Designing a minibinder against a weevil TPRKB-like protein

The target was the EKC/KEOPS complex subunit TPRKB-like from Curculionoidea: MAYSVELDDATQSIITMQLFENVKNTSELRKKAMSGKLECCLIKSNLIFDPFQVVVAANKALTHKKRTTKSNYTEILFNLSLSSNITQSLQTFGVADSDTNILVVVISKKNDTDSAKEIFSEIDGDILDISELSCINDRLAIKKLYKISDVEYHNIDLLDSIVSRIATKD

The starting design was an 81-residue minibinder: QDKEEEIYRLKIKEIAELFAEARKKLQDKLRQLRRDLENGKITDDEAREIQPDAFAEFFKEAKKIRKKFRKAIELLEKEEQ

The predicted pose of the binder on its target:
């Protein structure tokens, strides 16, 4: 089941997310996304704790007056990362050619219900319900990636640790 | 010594509540805004003024809370030495 939420009204955009497993064409998808032929963000699903993590990063990308990267989709990947290094950020959160579990994120206009469906149809893999993120995400890898200390990890909700860091990144 | 450590641990618990409250406030605001738009209670123009403020408030509050957390952790780590 796809996850949809309306972003900042100034953008009049909807973010739609679909989780896939057993994806067979990740390399082709990655090339299309990099060339602009596939307008979506391809994210390593094991590094996403909750869809809200992506929502915060996407809102930041769409409302920021000056973009750091070439597109809104690369900006989402950059905003998910703590690193100020663009290439490192894209390599960390963006899918690799060999990845078979991916989170596909599409940003479309409010009344455009077809664009996301068309993009999702290009994924040669099995659809997972978005709630399955809780089963496949790697909490320890996420903890390490966001530099979350043991004290914070045991006392602060992990989602809050993540989104507060994304929110305060410049 | 033991009382100071207890105070810092209570402060960390308070900070956890502040983070949760900030996230809930944003999520509740976005949900209400969506309902109000769907029900015709507000216009797109009215929502356009409200929604950016909600995210900006969240980002600003998260920054303040993260600063408080960093201070609390520093003090707790000094007491454990």
């Amino acid at each position: 089941m796809a996850y949809s939420v309306e972003l900042d009204d100034a953008t009049q955009s909807i973010i739609t997310m679909q989780l896939f497993e057993n994806v067979k064409n990740t390399s082709e998808l990655r090339k299309k996304a990099m060339s602009g032929k596939l307008e979506c963000c391809l994210i390593k699903s094991n590094l996403i704790f909750d869809p809200f993590q992506v929502v915060v990063a996407a809102n930041k990308a769409l409302t920021h007056k000056k973009r750091t990267t070439k597109s809104n989709y690369t900006e989402i990947l950059f905003n998910l990362s703590l690193s100020s290094n663009i290439t490192q950020s894209l390599q960390t959160f963006g899918v690799a050619d060999s990845d078979t579990n991916i989170l596909v994120v599409v940003i479309s206009k409010k009344n455009d219900t077809d664009s996301a469906k068309e993009i999702f149809s290009e994924i040669d893999g099995d659809i997972l319900d978005i709630s399955e993120l809780s089963c496949i995400n790697d909490r320890l890898a996420i903890k390490k990636l966001y530099k979350i200390s043991d004290v914070e990890y045991h006392n602060i909700d992990l989602l809050d640790s993540i989104v507060s860091r994304i929110a305060t990144k410049d | 010594q033991d009382k100071e450590e207890e105070i810092y641990r209570l402060k960390i618990k308070e900070i956890a509540e502040l983070f949760a409250e900030a996230r809930k406030k944003l999520q509740d605001k976005l949900r209400q805004l969506r309902r109000d738009l769907e029900n015709g209670k507000i216009t797109d123009d009215e929502a356009r003024e409200i929604q950016p403020d909600a995210f900006a408030e969240f980002f600003k509050e998260a920054k303040k809370i993260r600063k408080k957390f960093r201070k609390a952790i520093e003090l707790l780590e000094k007491e454990e030495q």

The site comprised a target helix bearing Phe52, Val55 and Val56, a largely helical stretch from Val151 to Thr168, and an acidic strand and loop around Glu6 and Asp8. The binder met it with two helices, the first including positions 6 to 34 and the second 44 to 76.

All structures and binding outcomes here came from computational prediction, not measurement. Each mutant was built on and compared with the baseline, the best design up to that point. Substitutions are in the binder, and three-letter names denote target residues unless marked otherwise.

The first mutant changed alanine 20 to lysine, lysine 71 to valine and isoleucine 73 to valine. The alanine had grazed Asp160, the isoleucine had rested on Val151, and position 71 had no lasting contact. The predicted outcome was a gain in binding, and all three were kept. The new lysine reached Asp157, while position 73 drew back from Val151. Positive charge may suit that acidic patch, though no substitution was tested alone.

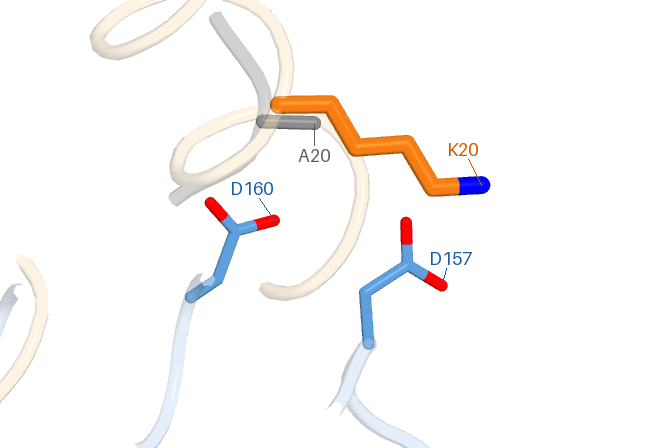
Alanine 20 to lysine near Asp157 and Asp160, with the old side chain gray, the new one orange and target residues blue. These views use one predicted model apiece and draw its polar contacts as dashes; the discussion ignores those that don't recur across predictions.

Next came phenylalanine 19 to leucine, phenylalanine 55 to leucine and arginine 66 to glycine. The first ring had lain against Ile156, Asp160 and Ser164, and the second against Asp8, Val55 and Asn59. The arginine had formed a salt bridge with Glu152 and a hydrogen bond with Ser164. This variant was predicted to bind much less strongly. It could not be placed reliably, perhaps because three substantial side chains shrank at once.

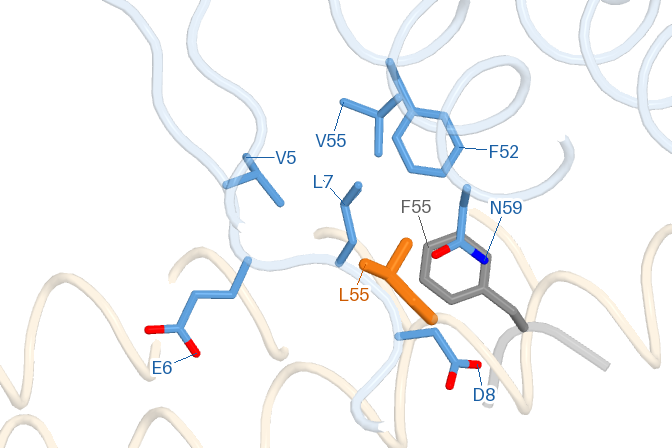
Phenylalanine 55 to leucine near Asp8, Val55 and Asn59.

Another mutant combined glutamine 51 to lysine, proline 52 to serine and phenylalanine 55 to tryptophan. All three had touched Asp8, and the glutamine had hydrogen-bonded to the Leu7 backbone. The prediction classed it as affinity-enhancing, and it became the baseline. The lysine kept that bond and added a salt bridge to Glu6, the serine made a backbone hydrogen bond with Asp8, and the tryptophan extended to Phe52 and Val56. Charge pairing and broader hydrophobic coverage could both have contributed.

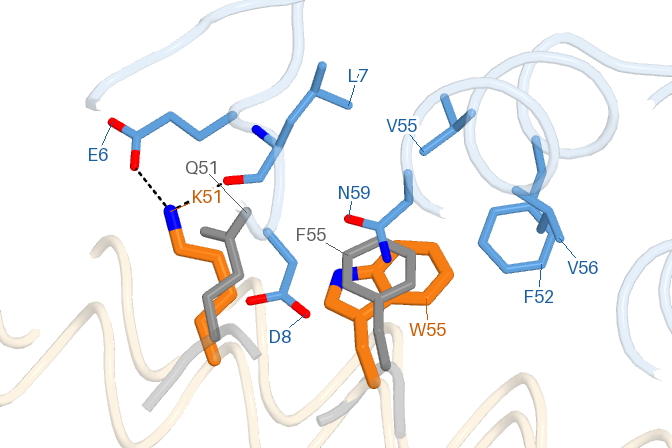
Phenylalanine 55 to tryptophan and glutamine 51 to lysine near Glu6, Asp8, Phe52 and Val56.

Arginine 66 to glutamine, made alone, altered the partner of Glu152 and Ser164, which also sat near the like-charged Arg165. The binder was expected to grip far more loosely. Glutamine kept the Ser164 hydrogen bond and touched Thr168 but lost the salt bridge, suggesting that reaching Glu152 with a positive charge outweighed any repulsion from Arg165.

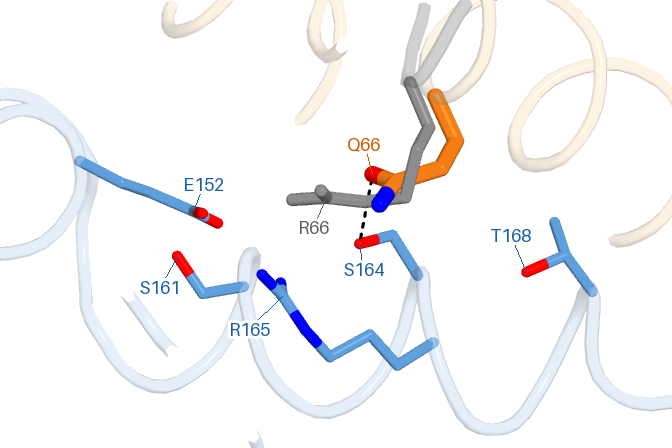
Arginine 66 to glutamine near Glu152, Ser164 and Arg165.

Arginine 23 to aspartate, phenylalanine 58 to valine and arginine 66 to glutamate followed. Position 23 had formed salt bridges with Asp157 and Asp160, position 58 had met Phe52, and position 66 had paired with Glu152. Estimated affinity was far below the baseline's. No dependable binding mode emerged, plausibly because both charge reversals set acids against acids.

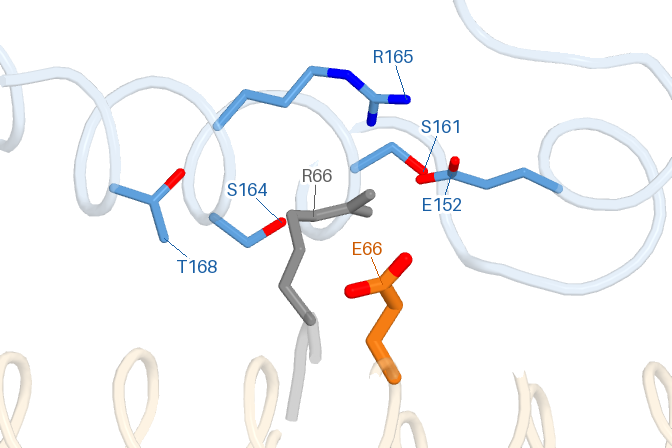
Arginine 66 to glutamate near Glu152 and Arg165, with the variant laid onto the earlier design's pose.

Lysine 51 to phenylalanine, alanine 62 to proline and arginine 66 to alanine replaced residues contacting Glu6, Ser164 and Glu152, respectively. The modelled binder bound much less readily, and its position was uncertain. Neither salt bridge could survive, and proline may also have distorted the second helix.

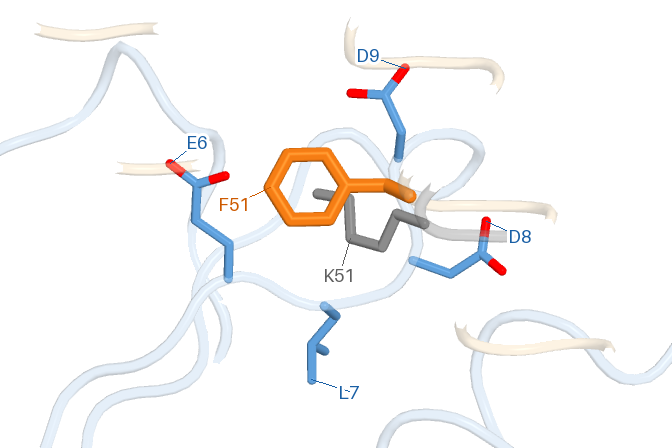
Lysine 51 to phenylalanine near Glu6, Leu7 and Asp8.

Lysine 20 to arginine and arginine 23 to methionine, both facing Asp157 and Asp160, came with tryptophan 55 to leucine beside Phe52, Val55 and Val56. The result was a large predicted loss of binding, with no trustworthy complex. Arginine at position 20 evidently could not offset the other changes.

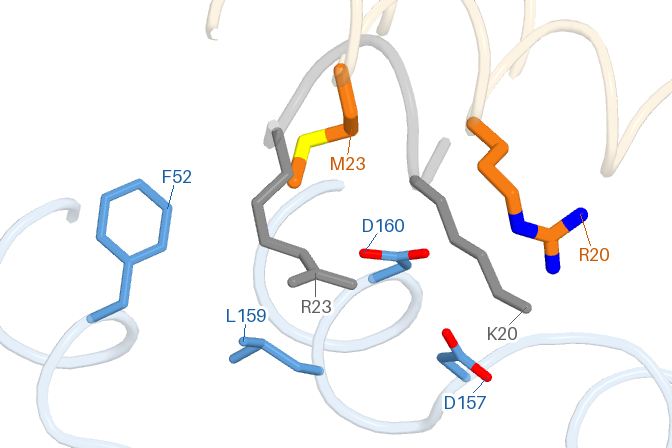
Arginine 23 to methionine and lysine 20 to arginine near Asp157 and Asp160.

The next mutant carried arginine 23 to leucine, glutamine 27 to alanine and lysine 63 to methionine. The arginine had touched Phe52 and Leu159 besides the two aspartates, the glutamine had brushed Phe52, and the lysine had met Thr168. Modelling indicated much weaker binding. Leucine still reached Phe52 and methionine Thr168, while alanine made no lasting contact. The missing salt bridges were the likeliest cause.

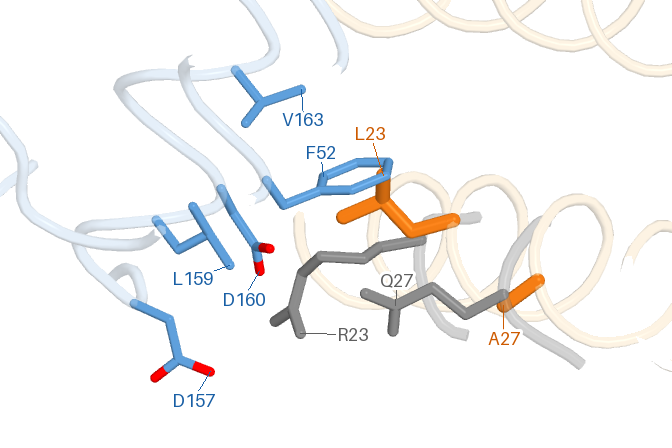
Arginine 23 to leucine and glutamine 27 to alanine near Phe52, Asp157 and Asp160.

Phenylalanine 58 to methionine, arginine 66 to threonine and phenylalanine 69 to isoleucine changed one neighbor of Phe52 and two of Glu152. This mutant was computed to be affinity-reducing. Methionine added Val163, threonine hydrogen-bonded to Thr168 and isoleucine retained Ile156. Both Glu152 contacts disappeared, which probably outweighed the additions.

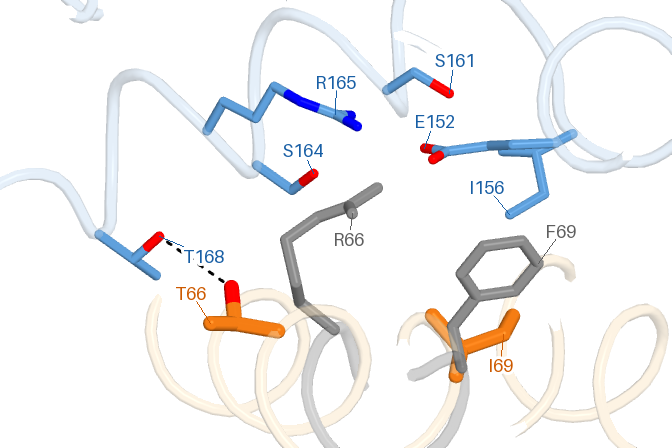
Arginine 66 to threonine and phenylalanine 69 to isoleucine near Glu152, Ile156 and Thr168.

Glutamate 6 to glutamine and glutamate 46 to glutamine, at positions without lasting contacts, accompanied phenylalanine 19 to methionine against Ile156, Asp160 and Ser164. The predicted grip was far looser than the baseline's. Methionine lost Ser164 and the glutamines stayed clear of the target, pointing tentatively to position 19.

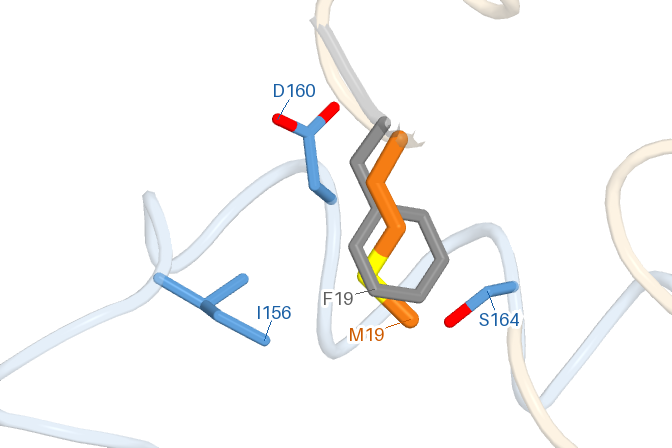
Phenylalanine 19 to methionine near Ile156, Asp160 and Ser164.

Phenylalanine 19 to methionine was then combined with serine 52 to alanine, at the backbone bond with Asp8, and alanine 56 to serine, which was off the interface. Affinity was estimated to be much lower. Methionine again missed Ser164, and position 52 now only skimmed Asp8. Either loss could have mattered.

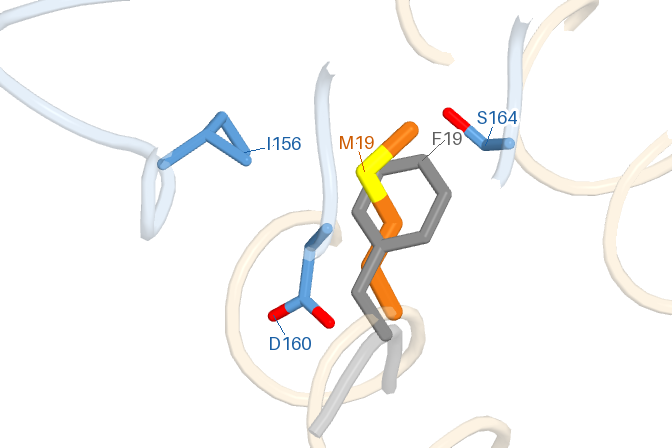
Phenylalanine 19 to methionine in this combination, near Ile156, Asp160 and Ser164.

Phenylalanine 19 to serine, leucine 26 to methionine and phenylalanine 59 to serine replaced side chains lying on Ile156, on Phe52, and on Val56 and Ala167, respectively. In the prediction, the binder engaged far less readily. Position 19 kept only Asp160, and position 26 let go of Phe52. A hydrogen bond from position 59 to the Ala167 backbone apparently could not replace so much hydrophobic contact.

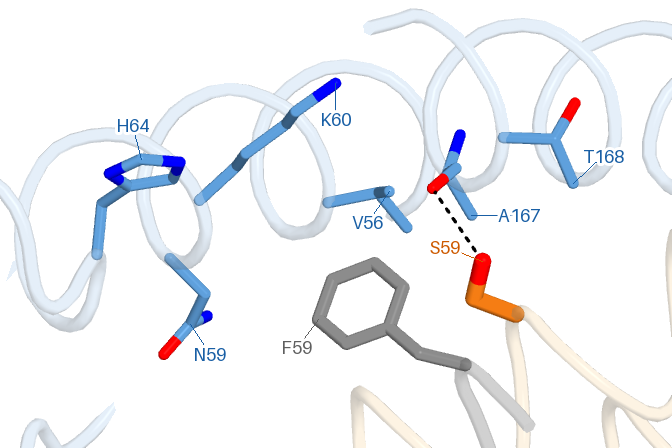
Phenylalanine 59 to serine near Val56 and Ala167.

Arginine 48 to tyrosine, phenylalanine 59 to leucine and phenylalanine 69 to histidine came next. The old residues had touched Ala10, Val56 and Ala167, and Glu152 and Ile156, respectively. The computed outcome was a large loss of binding. Tyrosine added Asp9, but leucine lost Val56 and histidine lost Ile156, so reduced hydrophobic coverage may have been responsible.

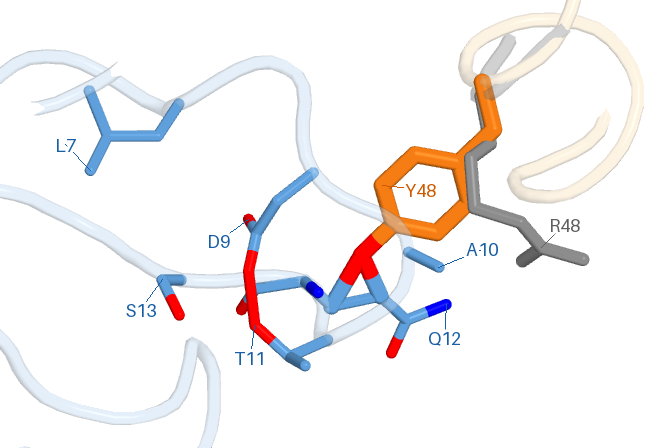
Arginine 48 to tyrosine near Asp9 and Ala10.

Phenylalanine 19 to methionine was also made alone, at the contact with Ile156, Asp160 and Ser164. This variant was expected to bind far less strongly. Ser164 was lost once more, suggesting that a flexible chain could not stand in for the flat ring. This substitution was enough to account for both earlier declines involving it.

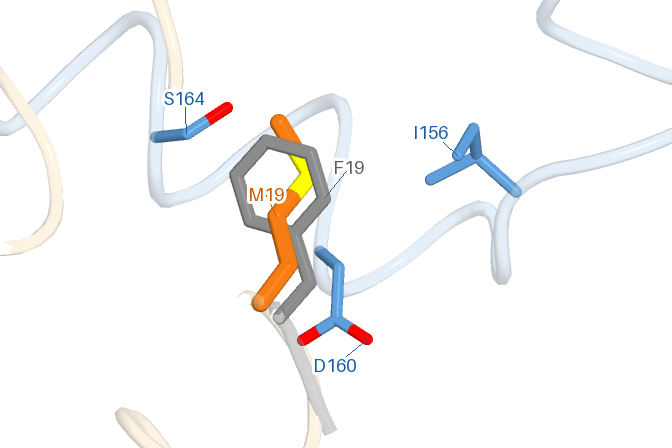
Phenylalanine 19 to methionine alone, near Ile156, Asp160 and Ser164.

Arginine 23 to isoleucine, aspartate 44 to glutamate and lysine 51 to asparagine altered the salt bridges to Asp157 and Asp160, a hydrogen bond to Gln12, and the links to Glu6 and Leu7. The predicted class was strongly affinity-reducing. Isoleucine touched Phe52, Asp160 and Val163, but all those polar bonds vanished, and nonpolar contact seemed a poor replacement.

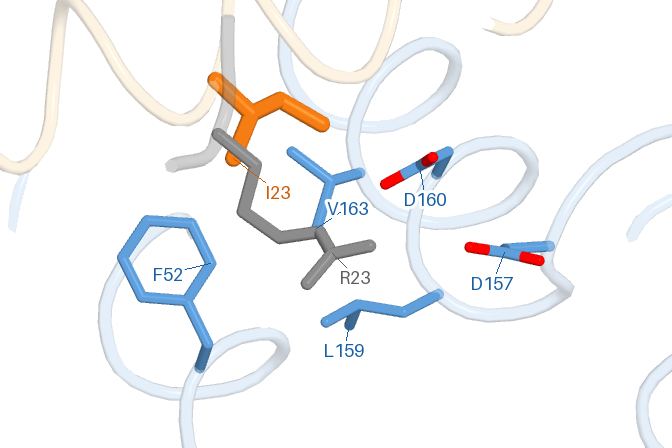
Arginine 23 to isoleucine near Phe52, Asp157, Asp160 and Val163.

Alanine 16 to tyrosine, leucine 26 to isoleucine and arginine 34 to threonine changed a neighbor of Ile156, a neighbor of Phe52 and a residue off the interface. The modelled grip was looser. Tyrosine reached Asp160 and hydrogen-bonded to Ser164, but may have crowded the binder's Phe19, which lost Ile156. Isoleucine also made only glancing contact with Phe52.

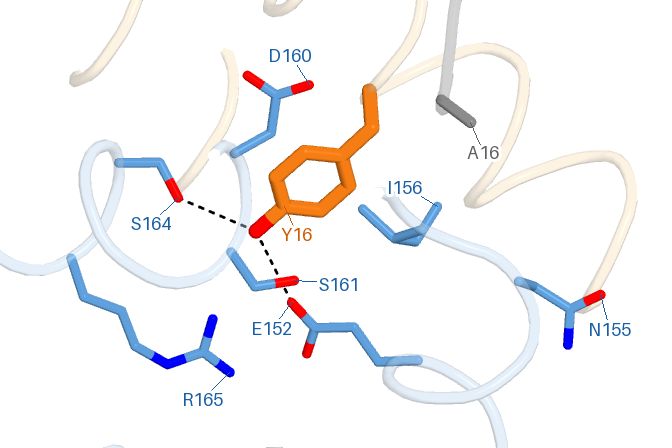
Alanine 16 to tyrosine near Ile156, Asp160 and Ser164.

Phenylalanine 58 to tryptophan, made alone, enlarged a ring that had rested on Phe52. Its estimated affinity was higher, and it became the baseline. Tryptophan kept Phe52 and added Val56, Val163 and Ala167, probably filling hydrophobic space between the target's helices.

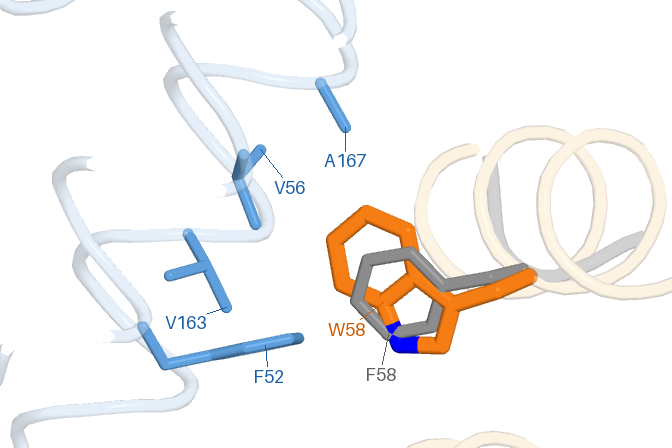
Phenylalanine 58 to tryptophan near Phe52, Val56, Val163 and Ala167.

Phenylalanine 19 to tyrosine, serine 52 to lysine and alanine 62 to lysine changed two neighbors of Ser164 and the partner of Asp8. The binder was predicted to bind much less readily and found no convincing placement. Added bulk around Ser164 may have obstructed it, though the substitutions were not separated.

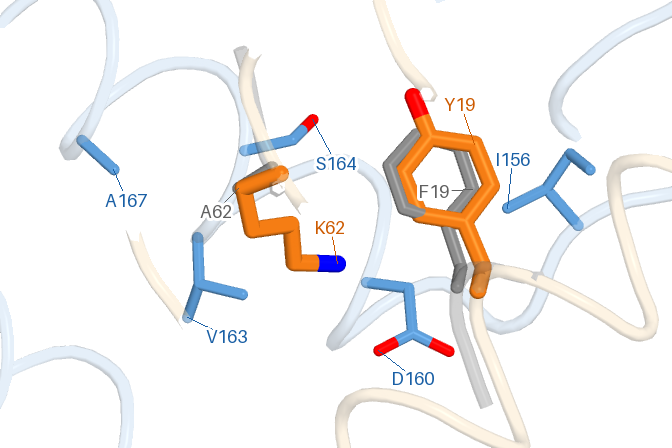
Phenylalanine 19 to tyrosine and alanine 62 to lysine near Asp160, Val163 and Ser164.

The best design was therefore the mutant that introduced tryptophan at position 58. It carried the binder's Lys20, Lys51, Ser52, Trp55, Trp58, Val71 and Val73, had a confidently modelled interface, and was predicted to bind far better than the start.

Its sequence was: QDKEEEIYRLKIKEIAELFKEARKKLQDKLRQLRRDLENGKITDDEAREIKSDAWAEWFKEAKKIRKKFRVAVELLEKEEQ

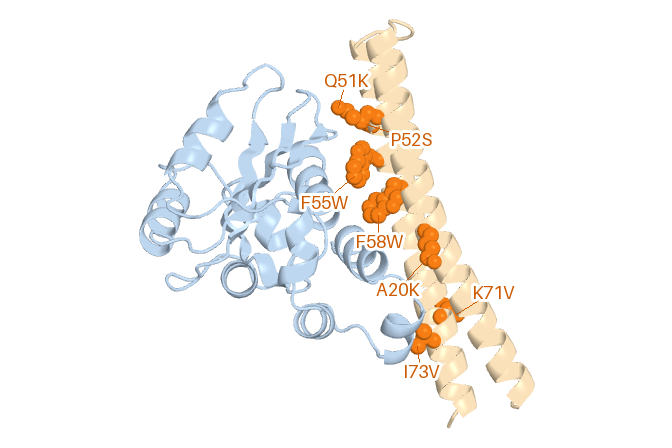
The final complex, with the target pale blue, the binder pale orange and side chains differing from the start as orange spheres.

The predictions favored large aromatic side chains at the center, with tryptophans at binder positions 55 and 58 covering Phe52 and Val56, and phenylalanines at 19, 59 and 69 against Ile156, Val56 and Ala167. Around them, they favored positive charges facing the target's acids: arginine at 23 for Asp157 and Asp160, arginine at 66 for Glu152, and lysine at 51 for Glu6. The evidence was firmest at 19, 58 and 66, where single substitutions were tested. The predictions argued against shrinking the aromatics, neutralizing or reversing those charges, and, less certainly, enlarging the alanines at 16 and 62.